Biochemist: Which surface of the target does this nanobody cover? The target is a bacterial DUF4387 domain-containing protein.

Target sequence: MATIYQTAKYIRSKSAGPFWFTIDIFCDGPERFAEFKNSKNIRAETFARIYGAEPDQVKLFFVPDINVIKISIPRKNPQGYRYEKDMHGGQQYTLILDVEL

Starting nanobody: QVQLQESGGGLVQAGGSLRLSCAASGRTFSIYAMGWFRQAPGKEREFVATVFWLTGKIVYADFVKGRFTLSRDNAKNMVYLQMNSLKPEDTAVYYCGALDKDRKYYRRGKFDYWGQGTQVTVSS

Here is the predicted structure of the unmutated complex.
């Protein structure tokens, strides 16, 4: 069973203001992109559960022209909150790598 | 910087077992995954197994399922690869590797740090 770790070409995450972050999953061509788009597990509920958000707050954008999946997620704690270790959101992608497609 | 040191390689007869160890040192708090790749002569380095630190989830390559077991000792920053039912086609240099959460991004097929490798040779 393939995971995001095995399937994605390149992944990054970053803050989108103090209350949001994004994850970009870059695919190696349209075939790999389709594996993400057609997966039962690549959907808002999955990422909401991982990050402690409500499913209707998580936005998924499938961008076939560039073979990218964009995930917009509300931060559980605002950037700069005293328990926040990732001020720029650059480390958030690590939590999704073991998700099975 | 993280340094990785493999040990436990050697020569074994087909059907035998070996246990590989990998010790991490340096900035180990930034590691979020550790695992193993292997490379036979004339072949590309291939994935064997990885464990993710936060969840404890382990991912295995299809060819090792049921024969190899990855485990970890977080207190010692160690991972172990128990290899059972070894076959001659398992002969390779086994490399320990780690992923660093301080990198801004992930690239498929790359660990951020690699050990020097340990030779495993399985005779028929």
């Amino acid at each position: 069973m393939a995971t995001i770790y095995q399937t994605a070409k390149y992944i990054r995450s970053k803050s989108a203001g103090p209350f949001w972050f994004t994850i970009d999953i870059f695919c190696d061509g349209p075939e790999r992109f389709a594996e993400f788009k057609n997966s039962k597990n690549i959907r808002a509920e999955t990422f909401a559960r991982i990050y402690g958000a409500e499913p209707d707050q998580v936005k998924l954008f499938f961008v076939p022209d560039i073979n990218v999946i964009k995930i917009s997620i509300p931060r559980k704690n605002p950037q700069g909150y005293r328990y926040e270790k990732d001020m720029h959101g650059g480390q958030q992608y690590t939590l999704i790598l073991d998700v099975e497609l | 910087q993280v340094q990785l040191q493999e040990s436990g390689g050697g020569l074994v007869q087909a059907g035998g077992s070996l246990r590989l160890s990998c010790a991490a040192s340096g900035r180990t708090f930034s590691i979020y995954a550790m695992g193993w790749f292997r490379q036979a002569p004339g072949k590309e380095r291939e994935f064997v197994a990885t464990v993710f630190w936060l969840t404890g989830k382990i991912v295995y390559a299809d060819f090792v399922k049921g024969r190899f077991t990855l485990s970890r000792d977080n207190a010692k920053n160690m991972v172990y690869l128990q290899m059972n039912s070894l076959k001659p086609e398992d002969t390779a240099v086994y490399y320990c590797g780690a992923l660093d959460k301080d990198r801004k991004y992930y690239r498929r097929g790359k660990f951020d740090y690699w050990g020097q490798g340990t030779q495993v040779t399985v005779s028929s």

Structural biologist: It covers a helix and strand near the target's N-terminus, including Tyr5 and Ile11, and an adjoining patch from Gln91 to Asp98. Numbering is sequential in each chain, with no antibody scheme. All structures and effects come from comparing computed models, not from measurements.

Biochemist: What does K104E do in CDR3?

Structural biologist: Lys104 only grazes the target's Arg12, Ser13, Gly90 and Tyr93. Reversing its charge is predicted to be harmful. The mutant has no reliable placement, and such faint contacts don't explain the loss.

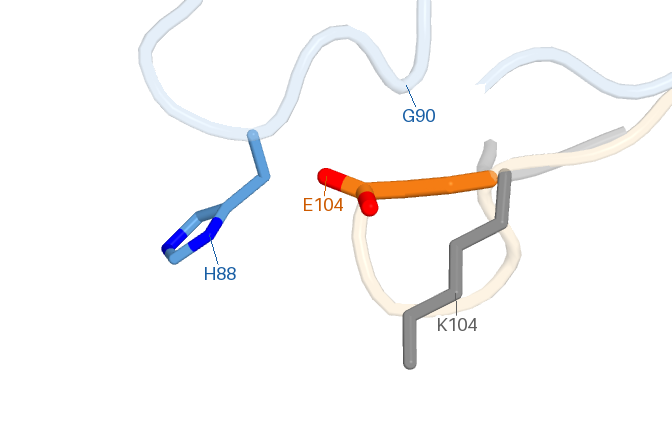
K104E near target His88 and Gly90, with the old side chain gray, the new one orange and target residues blue. Only one of the repeated predictions is pictured each time, with dashes for its possible hydrogen bonds; the text follows the consensus of the predictions, so the two can differ.

Biochemist: And Y106M, in the same loop?

Structural biologist: Tyr106 lies against the target's Tyr5, Ile11, Tyr93 and Leu97, hydrogen-bonds to Tyr5's backbone and pairs backbones with Ile11. Methionine is predicted to diminish binding. The docking becomes uncertain, perhaps because a flexible chain replaces neither the ring nor its hydroxyl.

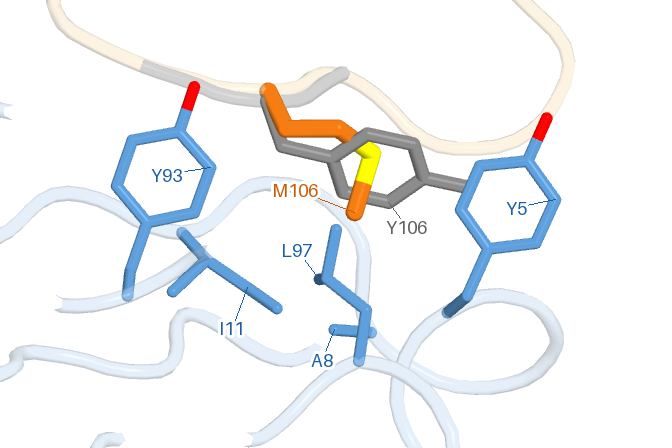
Y106M among target Tyr5, Ile11, Tyr93 and Leu97.

Biochemist: What about I58T in CDR2?

Structural biologist: Ile58 makes no consistent contact with the target. The mutation is predicted to boost binding greatly, and this mutant becomes the baseline. Threonine makes no lasting contact either, so the interface offers no explanation.

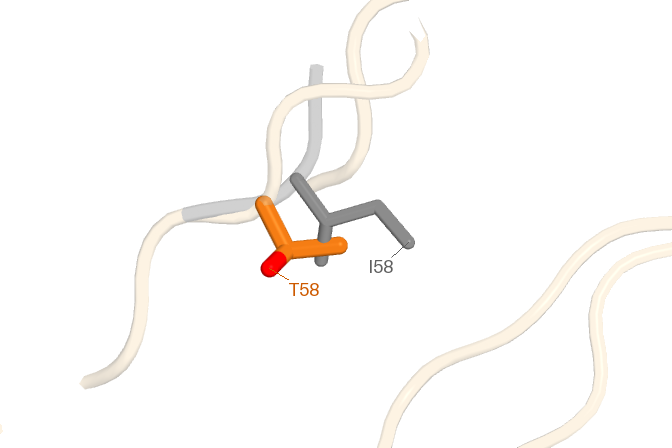
I58T, with no target residue near enough to draw.

Biochemist: With Thr58 in place, how does Y106L fare?

Structural biologist: Tyr106 still fills its hydrophobic site and bonds to the backbone of target Tyr5. The mutant is predicted to bind much more weakly. No dependable pose emerges; hydrophobicity alone is probably not enough here.

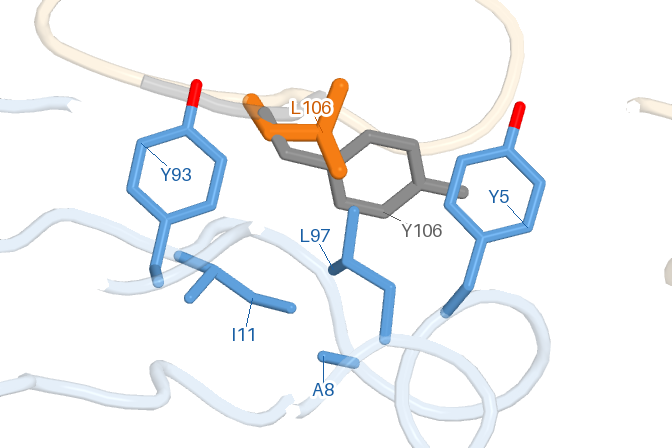
Y106L beside target Tyr5, Ile11, Tyr93 and Leu97.

Biochemist: What happens with Y32N and K101A together?

Structural biologist: Tyr32 in CDR1 rests on target Thr94 and Leu97, and Lys101 in CDR3 on target Gln91. The pair is predicted to be very harmful. Asn32 keeps Thr94 but loses Leu97, while Ala101 hardly reaches Gln91. Both shorter residues cover less of that helix, and either could be responsible.

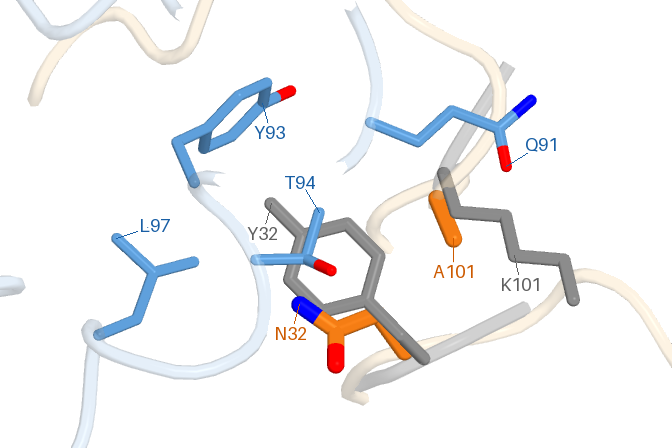
Y32N and K101A with target Gln91, Tyr93, Thr94 and Leu97.

Biochemist: And adding a hydroxyl in CDR2, with F52Y?

Structural biologist: Phe52 sits against the target's Tyr5, Leu97 and Asp98. Tyrosine is predicted to diminish binding sharply. The complex cannot be modelled with confidence; the hydroxyl may crowd the site or be buried without a partner.

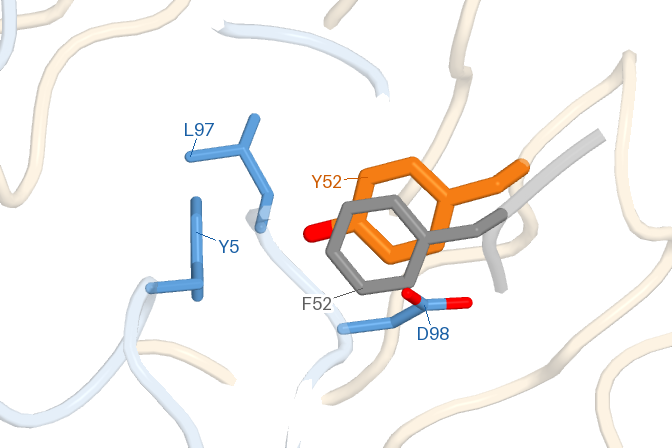
F52Y next to target Tyr5, Leu97 and Asp98.

Biochemist: What does Y106M do on the Thr58 baseline?

Structural biologist: It removes the same ring from between target Tyr5, Ile11, Tyr93 and Leu97, and is predicted to be strongly harmful. Met106 touches all of them and keeps the backbone pairing, but the side-chain hydrogen bond is gone. The binder's Thr50 also loses Tyr5, and its Arg108 loses a bond to target Thr7. New contacts from binder Phe47 to target Gln6 and binder Lys101 to target Gln91 apparently don't compensate.

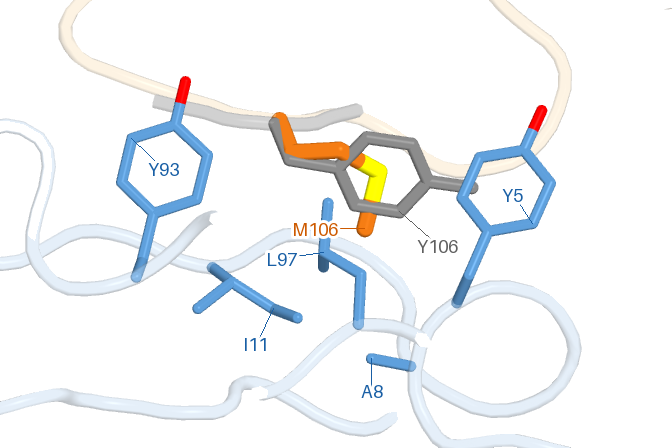
Y106M surrounded by target Tyr5, Ile11, Tyr93 and Leu97.

Biochemist: How about Y32N alone?

Structural biologist: Tyr32 covers target Thr94 and Leu97, and this mutant is predicted to bind far more weakly. Asn32 merely brushes target Tyr93 and Thr94, while the binder's Lys57 loses its bond to target Asp98 and its Val59 leaves target Gln6. So Y32N is damaging without K101A, probably because asparagine lacks the ring's reach.

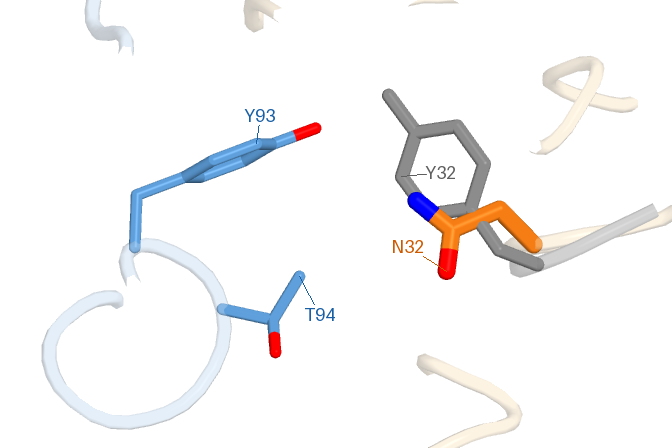
Y32N near target Tyr93 and Thr94, with the old binder laid onto the new pose.

Biochemist: What if CDR2 takes K57Y and V59F?

Structural biologist: Lys57 bonds to the backbone of target Asp98 and forms a salt bridge with target Glu100; Val59 touches target Gln6. Together the mutations are predicted to diminish binding greatly. No convincing arrangement remains. Lost charge pairing or added bulk could be the cause.

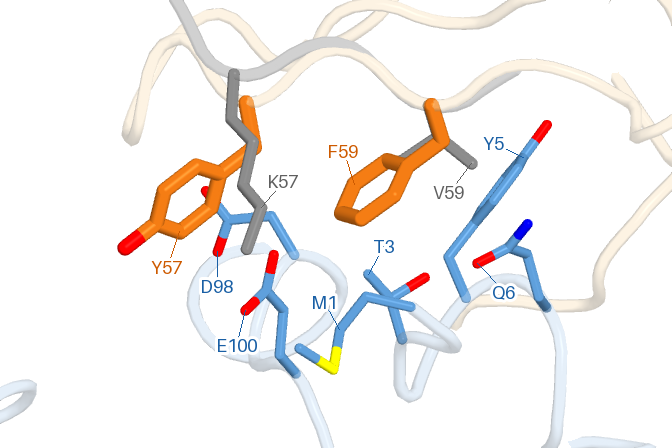
K57Y and V59F laid onto the earlier design's pose, near target Tyr5, Gln6, Asp98 and Glu100.

Biochemist: And Y106L with R108L?

Structural biologist: Tyr106 occupies its site by target Tyr5. Arg108 bonds to the backbones of target Thr7, Ala8 and Lys9 and pairs with target Asp28, despite the target's Arg32 nearby. This mutant is predicted to bind much more weakly. Its placement is uncertain. Leucine side chains cannot make polar bonds, but Y106L is already damaging alone, so the share of R108L is unknown.

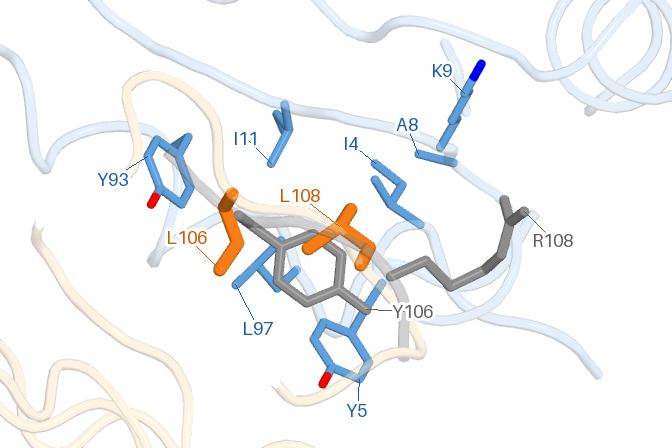
Y106L and R108L with target Tyr5, Ala8, Lys9, Ile11 and Tyr93.

Biochemist: What about K57S combined with K104E?

Structural biologist: Lys57 engages target Asp98 and Glu100, while Lys104 skims the surface around target Gly90. The combination is predicted to be helpful, and both mutations join the baseline. Ser57 gives up the salt bridge and hydrogen-bonds to Asp98. Glu104 settles on Gly90, though near the target's similarly charged Asp86. K104E alone is unfavorable in the starting design, so serine may supply the gain, but the backgrounds differ and neither mutation is isolated here.

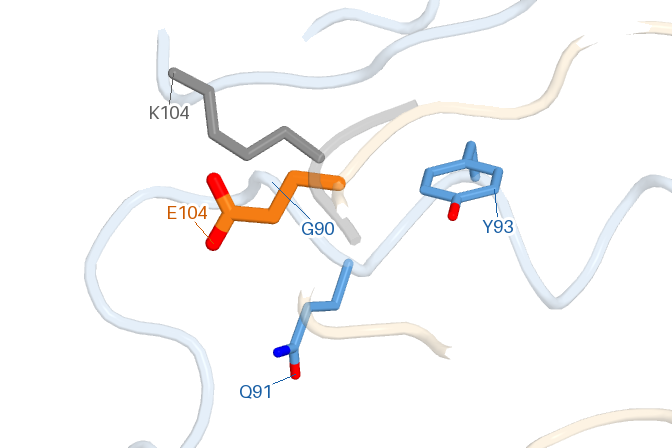
K104E beside target Gly90, Gln91 and Tyr93.

Biochemist: From there, what do F52T and D102E do?

Structural biologist: Phe52 contacts target Tyr5, Leu97 and Asp98, and Asp102 in CDR3 hydrogen-bonds to target Gln91. Changing both is predicted to be highly harmful. No trustworthy pose results. Threonine may leave a hollow, or the longer glutamate may misplace its carboxylate.

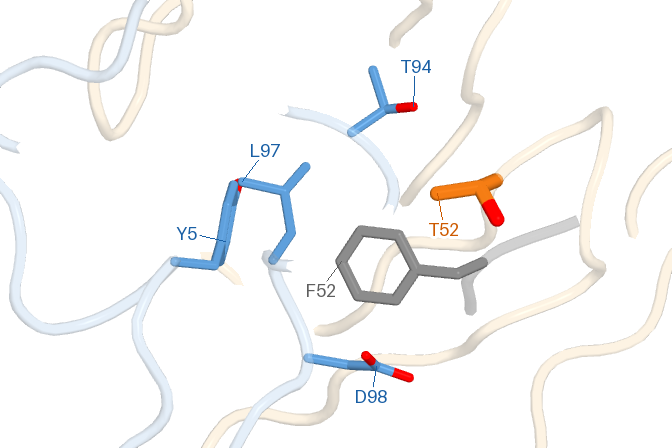
F52T with target Tyr5, Thr94, Leu97 and Asp98.

Biochemist: How do L54V and Y106I fare?

Structural biologist: Leu54 in CDR2 just reaches target Leu95, and Tyr106 holds its site by target Tyr5. The mutant is predicted to bind far more weakly. Val54 now rests on Leu95, and Ile106 keeps the hydrophobic neighbors but lacks the bond to Tyr5. As with methionine, the binder's Thr50 loses Tyr5, which suggests that Tyr106 helps position that target residue.

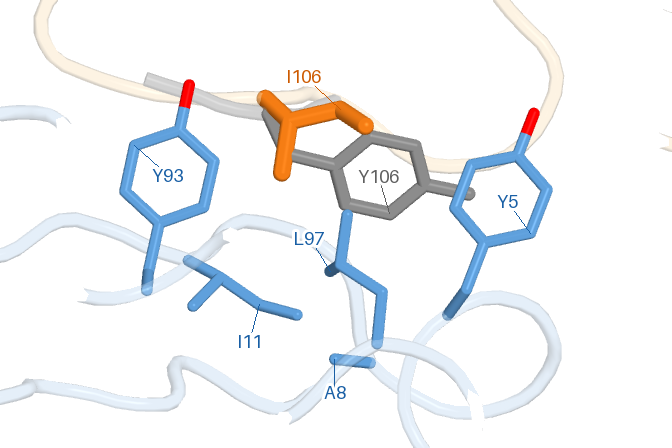
Y106I among target Tyr5, Ile11, Tyr93 and Leu97.

Biochemist: And T50S with D102G?

Structural biologist: Thr50 in CDR2 touches and hydrogen-bonds to target Tyr5, while Asp102 bonds to target Gln91. These mutations are predicted to diminish binding markedly. Ser50 preserves both interactions, whereas Gly102 loses its bond. That points toward the glycine, which may also loosen CDR3, although neither mutation appears alone.

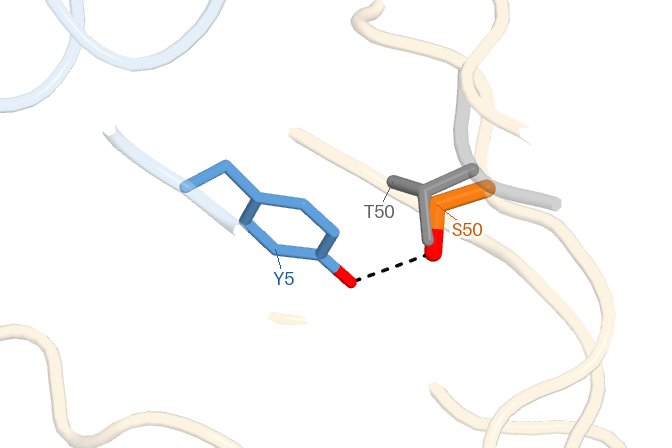
T50S next to target Tyr5.

Biochemist: What does shortening a side chain with E104D do?

Structural biologist: Glu104 lies on target Gly90, near target Asp86. Aspartate is predicted to be harmful. It keeps Gly90 and is no longer close to Asp86. The binder's Lys101 gains a backbone bond to target Gln91, but its Tyr32 stops packing against target Tyr93. That loss may matter, though the contacts give no clear answer.

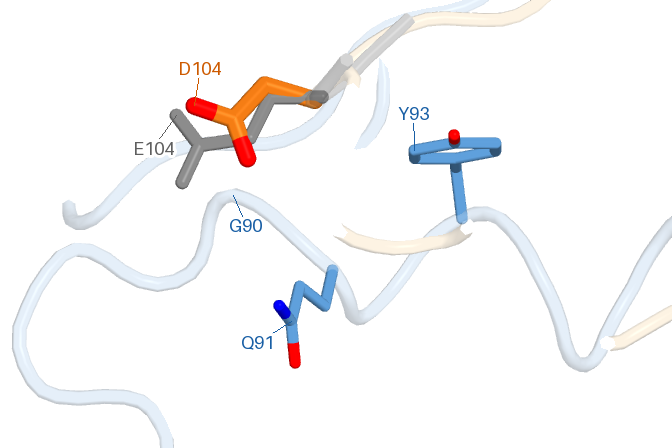
E104D near target Gly90, Gln91 and Tyr93.

Biochemist: What about T50S with R108F?

Structural biologist: Thr50 holds target Tyr5, and Arg108 runs along target Gln6 to Lys9 and pairs with Asp28. Much weaker binding is predicted. The nanobody finds no well-defined position. Phenylalanine cannot supply arginine's charge or side-chain hydrogen bonds, a plausible cause, but T50S may contribute.

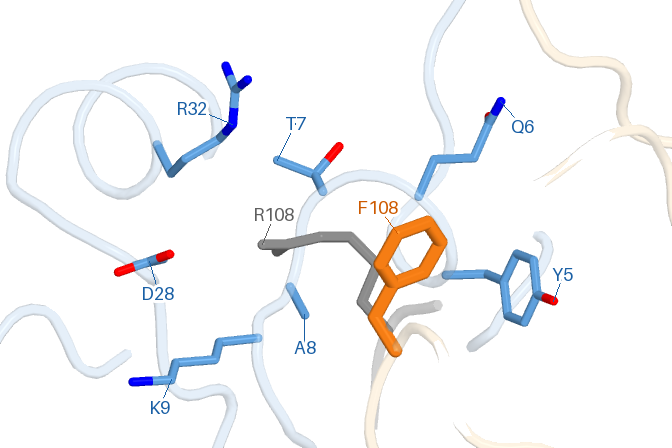
R108F with target Gln6, Thr7, Ala8, Lys9, Asp28 and Arg32.

Biochemist: And S57A with V59G?

Structural biologist: Ser57 bonds to target Asp98, and Val59 leans on target Tyr5 and Gln6. Trimming both is predicted to be very harmful. The resulting model is too uncertain to read, but losing the hydroxyl, the valine's packing or strand rigidity could each matter.

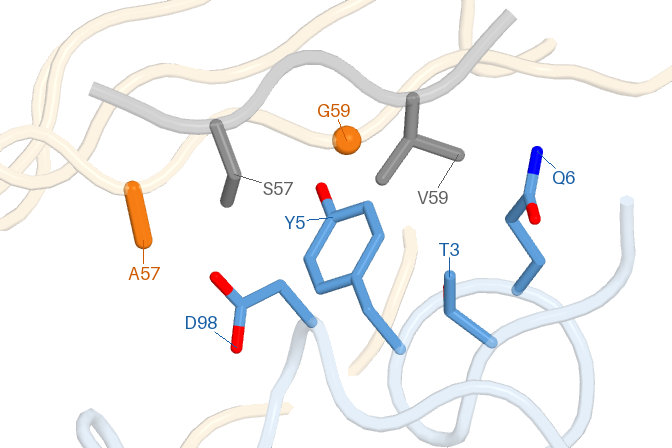
S57A and V59G near target Thr3, Tyr5, Gln6 and Asp98.

Biochemist: Which design comes out best overall?

Structural biologist: The baseline carrying I58T, K57S and K104E. It is predicted to bind much more tightly than the starting nanobody, with a confidently modelled interface.

Final sequence: QVQLQESGGGLVQAGGSLRLSCAASGRTFSIYAMGWFRQAPGKEREFVATVFWLTGSTVYADFVKGRFTLSRDNAKNMVYLQMNSLKPEDTAVYYCGALDKDREYYRRGKFDYWGQGTQVTVSS

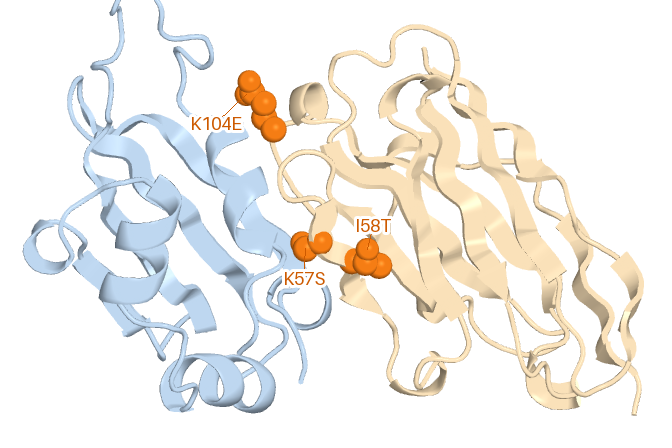
The final complex, with the target pale blue, the binder pale orange and side chains that differ from the start as orange spheres.

Biochemist: So what does this target want from a binder?

Structural biologist: The predictions favor aromatic rings around the target's Tyr5, Tyr93 and Leu97. Single mutations support three binder residues: Tyr106 with its ring and hydroxyl, Phe52 without a hydroxyl, and Tyr32 spanning the helix.

Around them, the models favor polar partners: binder Arg108 for the target's backbone and Asp28, Asp102 for target Gln91, Thr50 for target Tyr5 and Ser57 for target Asp98, with a compact Val59 alongside. That evidence is less direct, since it comes from paired mutations. Binder Thr58 is preferred for reasons the contacts don't reveal, and position 104 does better with glutamate than aspartate, though its advantage over lysine is unproven.

The predictions argue against aliphatic replacements for Tyr106, shrinking Tyr32 to asparagine, and making positions 57 and 59 both aromatic or both tiny. Keeping the same hydrophobic neighbors does not appear to be enough when the ring and its hydrogen bond are lost.